We start with a 73-residue minibinder of three helices, which sits with its first and third helices against a patch made mostly of loops. That patch belongs to our target, a bacterial anaerobic ribonucleoside-triphosphate reductase-activating protein.

Here is the target: MSTINIAGIIEDSIVDGPGIRVTIFAQGCPRRCEGCHNPQSHAFGTGTDMTVQQLYDAVKHNPLASGITLSGGEPFSQAEGFAELAELLKKDGYEVASYSGYTFEELLAGTDAQKKLLQSLDVLVDGEFVLSKRNLDLRFRGSKNQRILDVPKSLSAQKAIWYDGERWTGK

And here is the starting binder: LVEQHRRPLVREGLRLFEAARNPYELARAFRRWWREAERELRRQGHGPGTPVGRMAERVFRSHADQIERLFRR

The two are predicted to dock like this:
Amino acid sequence: MSTINIAGIIEDSIVDGPGIRVTIFAQGCPRRCEGCHNPQSHAFGTGTDMTVQQLYDAVKHNPLASGITLSGGEPFSQAEGFAELAELLKKDGYEVASYSGYTFEELLAGTDAQKKLLQSLDVLVDGEFVLSKRNLDLRFRGSKNQRILDVPKSLSAQKAIWYDGERWTGK
Amino acid sequence: LVEQHRRPLVREGLRLFEAARNPYELARAFRRWWREAERELRRQGHGPGTPVGRMAERVFRSHADQIERLFRR
């Protein structure tokens, strides 16, 4: 079972997706976006190594959470471990979402591990944070260039399809 | 048992938070929830100095920190 370098976990997040979610912050990011929300998670290897089983147990610790969000640095830099975790939680009925500075198109053409993680998601919030496009009126996005994608529909169509449900959009 | 009070507290907040369409509305919903929840807990005898009151304050502070993070940029 894989290990993942983790910057932190919030067991009761209300800001990283709808409902109560467990948010798992990956440690390490290949980007240095100006104004990044999590600069402490940029350096690779400086977090805590956790097994997929340990993360699964941490998620189950909060029985009120029905979804998880992968965030932090860059979850897709550790896609093998996160794919294993996401598959386990999907079998338990959790909604699995991830932030990524990579676009859906980049991930679709990515490594086998990145494609596997992408296939395990319900929702992808893709695109790097762009400070000049920062917008505080956006729900679950920091800048206007980012998209909230319905991953199953996007994979089926082989193109980015915006999530159209009220839970993520607020409409 | 402190945990048996946590579930109703969180569930009440969830209804308010899911209606929020942006960070500003979320902050407003959070402040309303904190005010109403603290009042109800105090009515039940779970004021700030009690074990349930301390649990509630930790939940409030966690959510406050999360929301503050949205505005820090």
């Amino acid at each position: 079972m894989s290990t993942i370098n983790i910057a932190g976990i919030i067991e009761d997040s209300i800001v990283d997706g709808p409902g109560i979610r467990v948010t798992i912050f990956a440690q390490g990011c290949p980007r240095r976006c100006e104004g990044c929300h999590n600069p402490q998670s940029h350096a690779f290897g400086t977090g805590t190594d956790m097994t997929v089983q340990q993360l699964y147990d941490a998620v189950k610790h909060n029985p009120l959470a029905s979804g998880i969000t992968l965030s932090g640095g860059e979850p897709f830099s550790q896609a093998e471990g996160f794919a294993e975790l996401a598959e386990l939680l999907k079998k338990d009925g959790y909604e699995v979402a991830s932030y990524s500075g990579y676009t859906f198109e980049e991930l679709l053409a990515g490594t086998d591990a990145q494609k596997k993680l992408l296939q395990s998601l319900d929702v992808l919030v893709d695109g790097e944070f762009v400070l000049s496009k920062r917008n505080l009126d956006l729900r679950f996005r920091g800048s206007k260039n980012q998209r909230i994608l319905d991953v199953p529909k996007s994979l089926s169509a082989q193109k980015a399809i915006w999530y159209d449900g009220e839970r993520w959009t607020g409409k | 048992l402190v945990e048996q009070h946590r579930r109703p507290l969180v569930r009440e907040g969830l209804r308010l938070f899911e209606a929020a369409r942006n960070p500003y509305e979320l902050a407003r919903a959070f402040r309303r929830w904190w005010r109403e929840a603290e009042r109800e807990l105090r009515r039940q005898g779970h004021g700030p100095g009690t074990p349930v009151g301390r649990m509630a304050e930790r939940v409030f502070r966690s959510h406050a920190d999360q929301i503050e993070r949205l505005f820090r940029r």

Every complex we discuss is a computed model, and every outcome is a prediction rather than a measurement.

The binder's first helix covers the target's Ile14, Ile20 and Leu64, its second reaches Leu136, and its third follows the loop from Asp12 to Asp16. Throughout, mutated residues are the binder's, and the partners they touch are the target's. We compare each mutant with the parent sequence, meaning the best design so far.

We begin in helix 2 with Leu26Ile, where the leucine only grazes target Ile14 and Val15. This variant is one to drop, as it is predicted to bind far worse. It has no reliable pose, and such faint contacts don't explain why; perhaps a side chain branched next to the backbone fits this spot poorly.

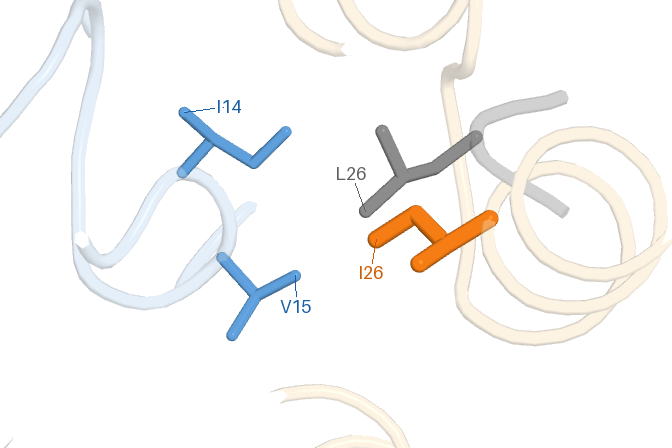
Leu26Ile is shown by target Ile14 and Val15, with the old side chain gray, the new one orange and target residues blue. Only one of the repeated predictions is pictured each time, with dashes for its possible hydrogen bonds; only those that persist from model to model count as bonds in the text.

Next come Phe17Lys, Gln66Phe and Leu70Arg. Phe17 in helix 1 rests on target Ile14, while in helix 3 Gln66 hydrogen-bonds to the backbone of Asp12 and Ile14, and Leu70 leans on Val15. Put simply, the trio makes the modelled binder stick far less tightly. No clear placement emerges, plausibly because two charges land on greasy surface while the hydrogen bonds disappear.

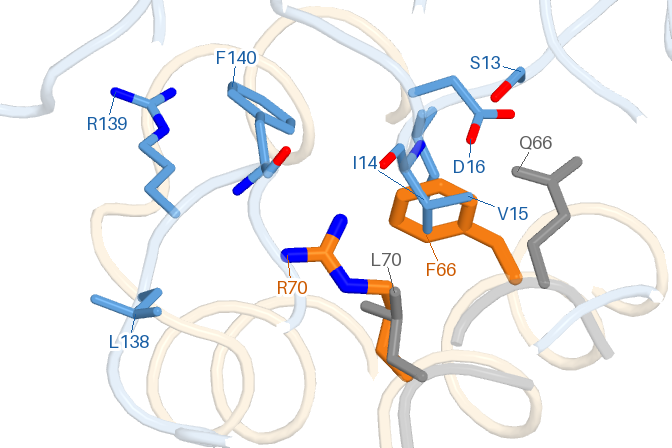
Gln66Phe and Leu70Arg are overlaid on the parent's pose, near target Ser13 through Asp16.

Arg6Leu and Leu26Met alter light touches on target Leu64 and on Ile14 and Val15, respectively. With them, Arg73Ser changes the last residue, which lies against His37 and bonds through its backbone to Arg134. What this set does, basically, is sharply reduce predicted binding. The pose is uncertain, and we can't single out a culprit.

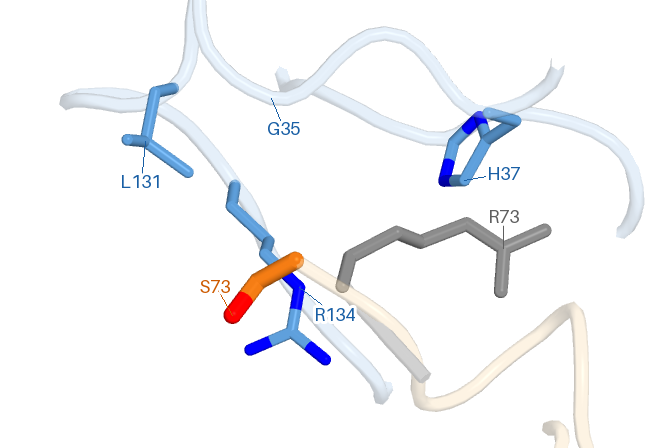
Arg73Ser appears with target His37 and Arg134.

Now take Val10Phe, Phe17Val and Gln66Arg. Val10 in helix 1 nestles against target Ile20 and Leu64, while Phe17 and Gln66 both engage Ile14. We drop this variant, whose computed binding is much weaker. It finds no convincing fit; the swaps in size may disturb packing, and arginine may overshoot the backbone that glutamine reaches.

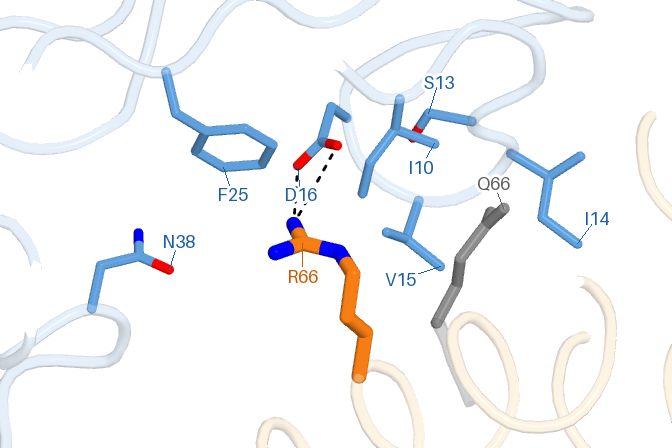
Gln66Arg is drawn with target Ser13 through Asp16.

Ser62Glu and Arg69Tyr, in helix 3, replace a hydrogen-bond partner of target Asp12 and a salt-bridge partner of Asp16. In short, the pair is expected to make the binder hold far less tightly. We have no trustworthy pose, but adding a negative charge and removing a positive one probably suits two aspartates badly.

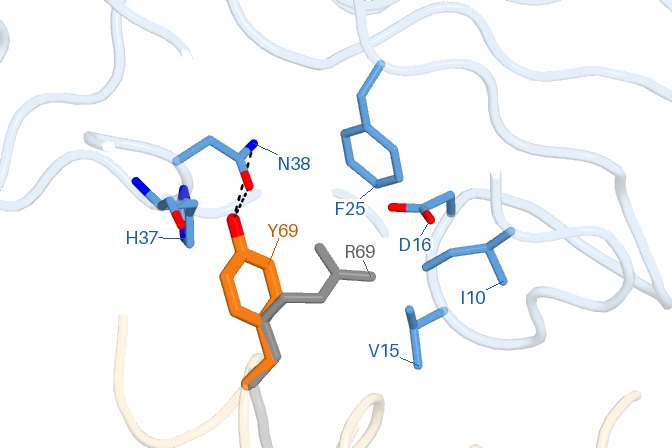
Arg69Tyr is shown near target Asp16, Phe25 and His37.

Pro23Val, His63Pro and Leu70Phe change residues resting on target Leu136, Ile14 and Val15, respectively. Their effect is a steep fall in predicted binding, with no settled position on the target. Proline within helix 3 is a reasonable suspect, since it interrupts helical hydrogen bonding, but it isn't tested alone.

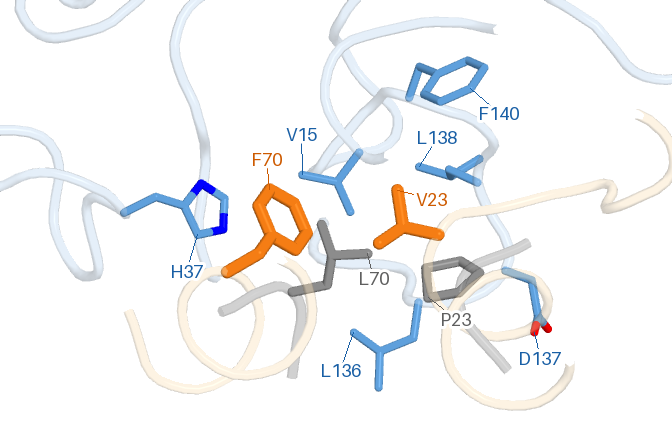
Leu70Phe and Pro23Val appear with target Val15, Leu136 and Phe140.

Consider Arg7Trp, Val10Ile and Gln66Ile. Arg7 and Val10 share target Leu64, and Gln66 holds the loop backbone. This variant goes, because it is modelled to bind far worse. Its placement is unresolved, though isoleucine's inability to make glutamine's side-chain hydrogen bonds could contribute.

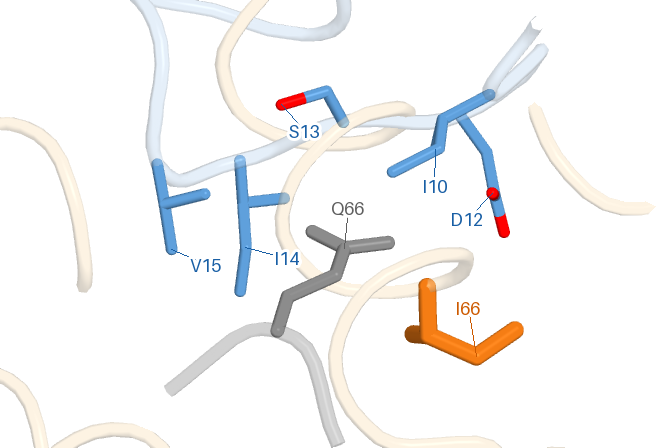
Gln66Ile is superimposed on the parent's pose beside target Asp12 through Val15.

Ser62Lys, Phe71Tyr and Arg73Leu act where the binder meets target Asp12, Leu136 and His37, in that order. Put simply, they loosen the predicted grip. Without a dependable pose, the contacts can't tell us which mutation matters.

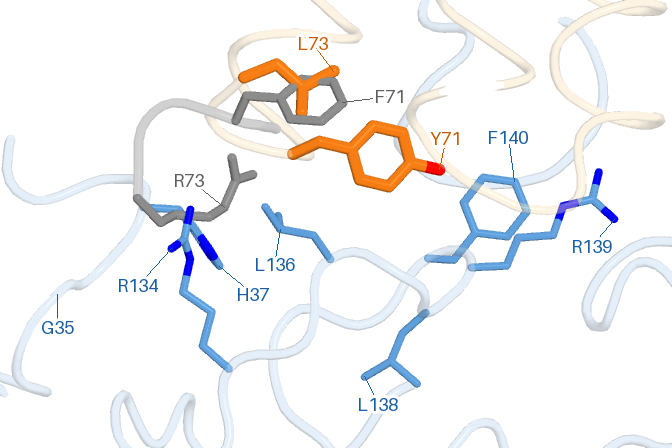
Arg73Leu and Phe71Tyr are laid onto the parent's pose near target His37, Arg134 and Leu136.

Then we have Val10Met, Arg69His and Arg73Glu, changing the valine on target Ile20 and Leu64 and the arginines at Asp16 and His37. What they do, basically, is cut computed binding heavily. The binder can't be placed with confidence; the loss of positive charge near Asp16 is one possible cause.

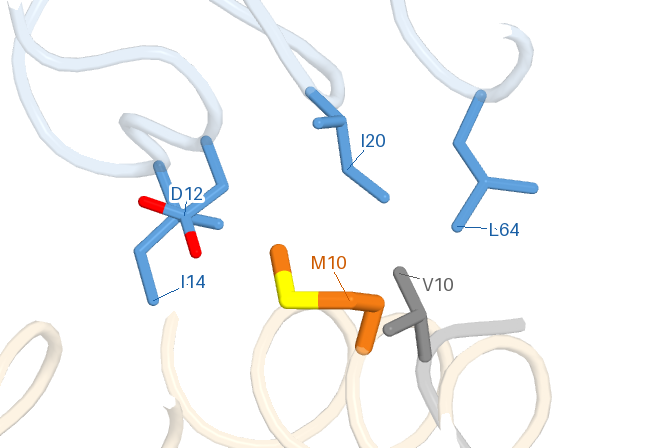
Val10Met is drawn among target Asp12, Ile14, Ile20 and Leu64.

Arg7Gln changes just the helix 1 arginine lying against target Leu64. This variant is a keeper, predicted to bind far better, and it becomes the parent sequence. Glutamine still touches Leu64, but other contacts shift. Binder Arg6 gains a salt bridge to target Asp12, Val10 also reaches Asp12, and Leu14 meets Ile14. Meanwhile, binder Glu18 and Ser62 lose their hydrogen bonds to Gly19 and Asp12, and Asn22 leaves Asp137. A smaller, neutral side chain may let helix 1 settle more favorably.

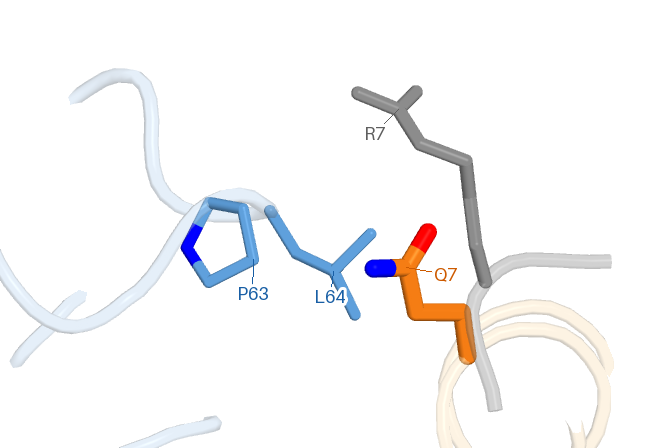
Arg7Gln is shown beside target Pro63 and Leu64.

On this new background come Leu14Lys and Ala20Trp. The leucine covers target Ile14, Gly19 and Ile20, and the alanine, in a loop, bonds through its backbone to Arg139. In plain terms, the pair makes the binder stick less tightly in the model. Lysine keeps those neighbors, adds Pro18, and hydrogen-bonds to the backbone of Ile14, Gly17 and Gly19, while tryptophan finds no lasting partner. The new bonds may not repay the cost of burying a charge or losing the Arg139 link.

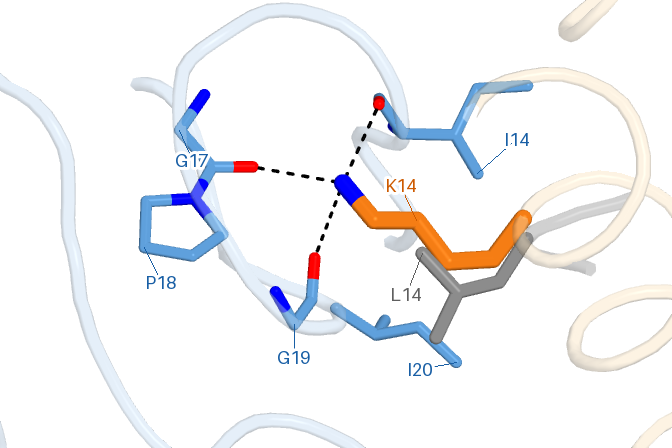
Leu14Lys appears with target Ile14 and Gly17 through Ile20.

Arg69Ile replaces an arginine that pairs with target Asp16 and, in this parent, also lies on Phe25. What it does is greatly reduce predicted binding. Isoleucine makes neither contact and merely brushes His37. The site seems to need a long, positive side chain, which also fits the earlier mutants carrying tyrosine or histidine here.

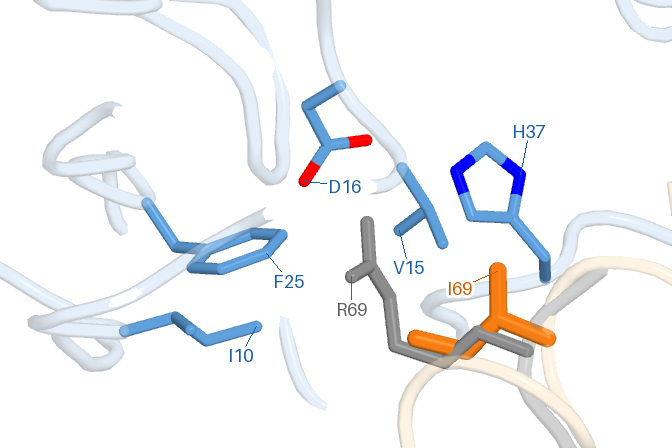
Arg69Ile is drawn with target Asp16, Phe25 and His37.

Now for Gly13Ile and Leu26Phe. The helix 1 glycine scarcely reaches target Ile14, and the leucine now has no consistent partner. We keep this variant as the parent sequence, since its computed binding is better. Binder Ile13 still only skims target Ile14, but Phe26 presses against it. Binder Arg6 gains a hydrogen bond to target Asn62, and His63 gains one to the Asp12 backbone, while Arg73 loses a salt bridge to Asp16. The ring may span a gap that smaller side chains leave open, and replacing glycine may steady the helix; either could be responsible.

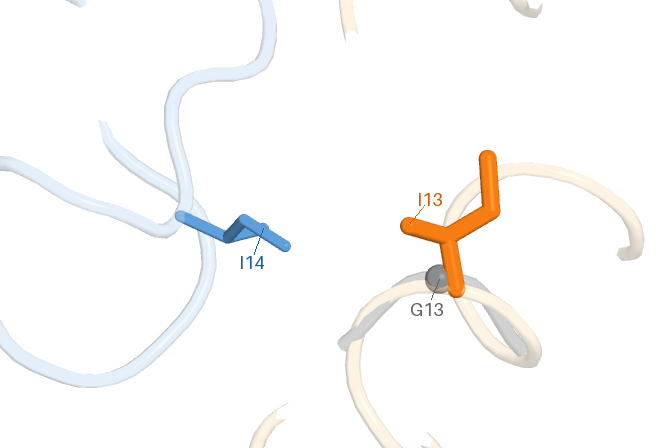
Gly13Ile is shown next to target Ile14.

Glu18Pro alters a residue late in helix 1 that has only a glancing contact with target Arg139. Put simply, the binder is expected to stick far less tightly. No credible pose remains, and I would suspect that proline distorts the helix right beside binder Phe17.

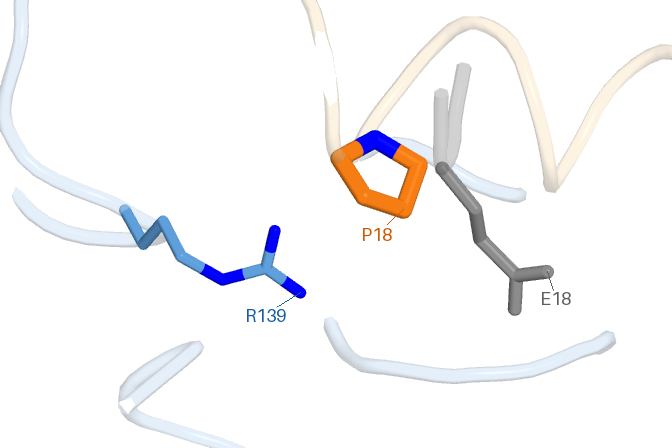
Glu18Pro appears beside target Arg139.

The next mutant combines Glu3Leu, Leu14Pro and Gln66Asn. Glu3 hardly meets target Pro63, Leu14 covers Ile14, Gly19 and Ile20, and Gln66 bonds to the loop backbone. Together they greatly weaken modelled binding and leave the pose in doubt. A mid-helix proline and a shortened amide are both plausible causes.

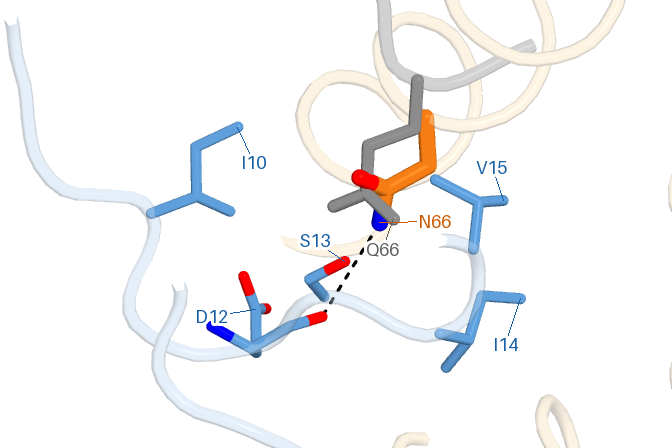
Gln66Asn is drawn with target Ile10 and Asp12 through Val15.

Take Leu1Ser, Ser62Asn and His63Phe. Leu1 has no regular partner, Ser62 now just grazes target Ile10, and His63 touches Ile14 while bonding to the Asp12 backbone. This variant is a keeper, with better predicted binding, and becomes the parent sequence. Ser1 stays free, the binder's Asn62 bonds to the Asp12 backbone, and Phe63 lies across Asp12 and Ile14, though Gln66 loses touch with Ile10. The neighbors may be dividing the work, with asparagine taking over the hydrogen bond and phenylalanine supplying nonpolar surface.

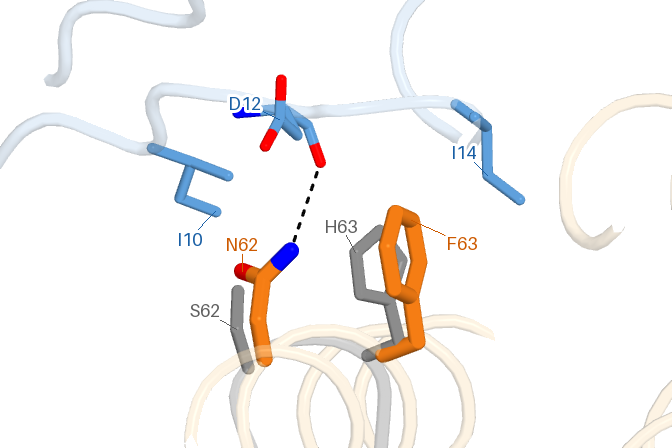
His63Phe and Ser62Asn are shown with target Ile10, Asp12 and Ile14.

Gln66Thr isolates the glutamine that bonds to the backbone of target Asp12 and Ile14 and rests on Ser13 and Val15. Simply put, it makes the modelled binder hold less tightly. Threonine retains only Val15, and binder Arg69 trades Phe25 for Ile10. Threonine is probably too short to reach the backbone, and a need for glutamine's particular length and amide would fit every replacement we've seen here.

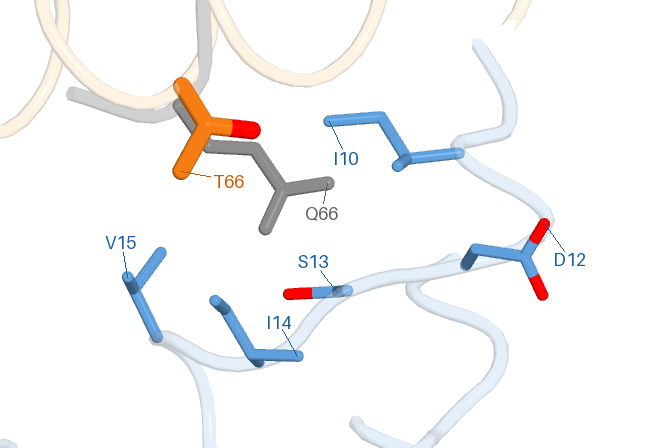
Gln66Thr appears alongside target Ile10 and Asp12 through Val15.

Now consider Arg6Ile, Phe17Tyr and Arg72Met. Arg6 engages the target's Asp12 and Asn62, Phe17 sits among Ile14, Val15, Arg139 and Phe140, and Arg72 in helix 3 bonds through its backbone to His37. What these do, basically, is reduce predicted binding by a wide margin. Isoleucine loses both partners, tyrosine keeps everything except the packing against Arg139, and methionine keeps the bond while settling onto His37. Binder Arg73 stops leaning on His37, and Arg69 picks up Ile10. Losing Arg6's polar contacts is a likely contributor, though we can't separate the three.

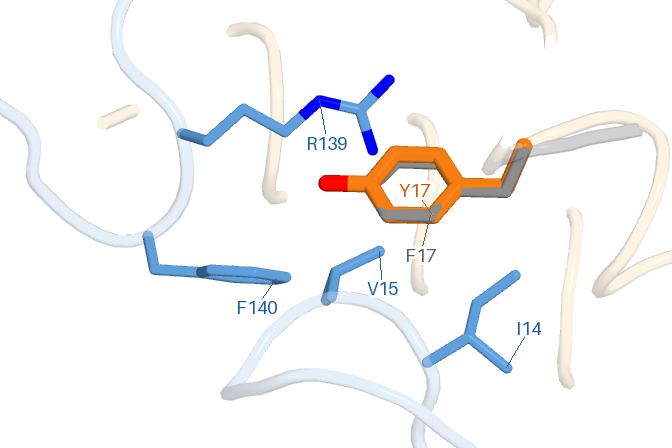
Phe17Tyr is drawn among target Ile14, Val15, Arg139 and Phe140.

The best design overall therefore carries Leu1Ser, Arg7Gln, Gly13Ile, Leu26Phe, Ser62Asn and His63Phe. It is predicted to bind far better than the start, and its interface is modelled with confidence.

Here is its sequence: SVEQHRQPLVREILRLFEAARNPYEFARAFRRWWREAERELRRQGHGPGTPVGRMAERVFRNFADQIERLFRR

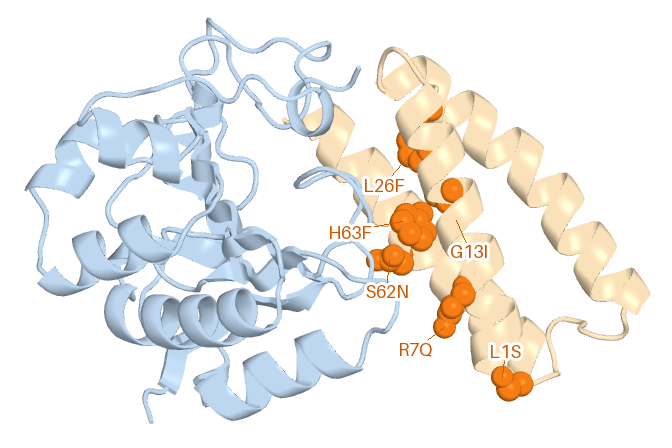
The whole final complex shows the target in pale blue and the binder in pale orange, with side chains that differ from the start as orange spheres.

So what does this target want? The predictions favor a binder built around the target loop from Asp12 to Asp16. Nonpolar side chains cover its middle: binder Leu14, Phe17, Phe26 and Phe63 surround target Ile14, Leu70 meets Val15, and Val10 extends the cover to Ile20 and Leu64. Amides at binder positions 62 and 66 hydrogen-bond to the loop's backbone. Arginines answer its acidic ends, with Arg6 at Asp12 and both Arg69 and Arg73 at Asp16.

The clearest evidence, from single mutations, favors glutamine over arginine at 7, glutamine over threonine at 66, and arginine over isoleucine at 69. The predictions argue against isoleucine at 26 and new prolines within helices and, less directly, against putting charges on the nonpolar patch or removing the other arginines that face the aspartates.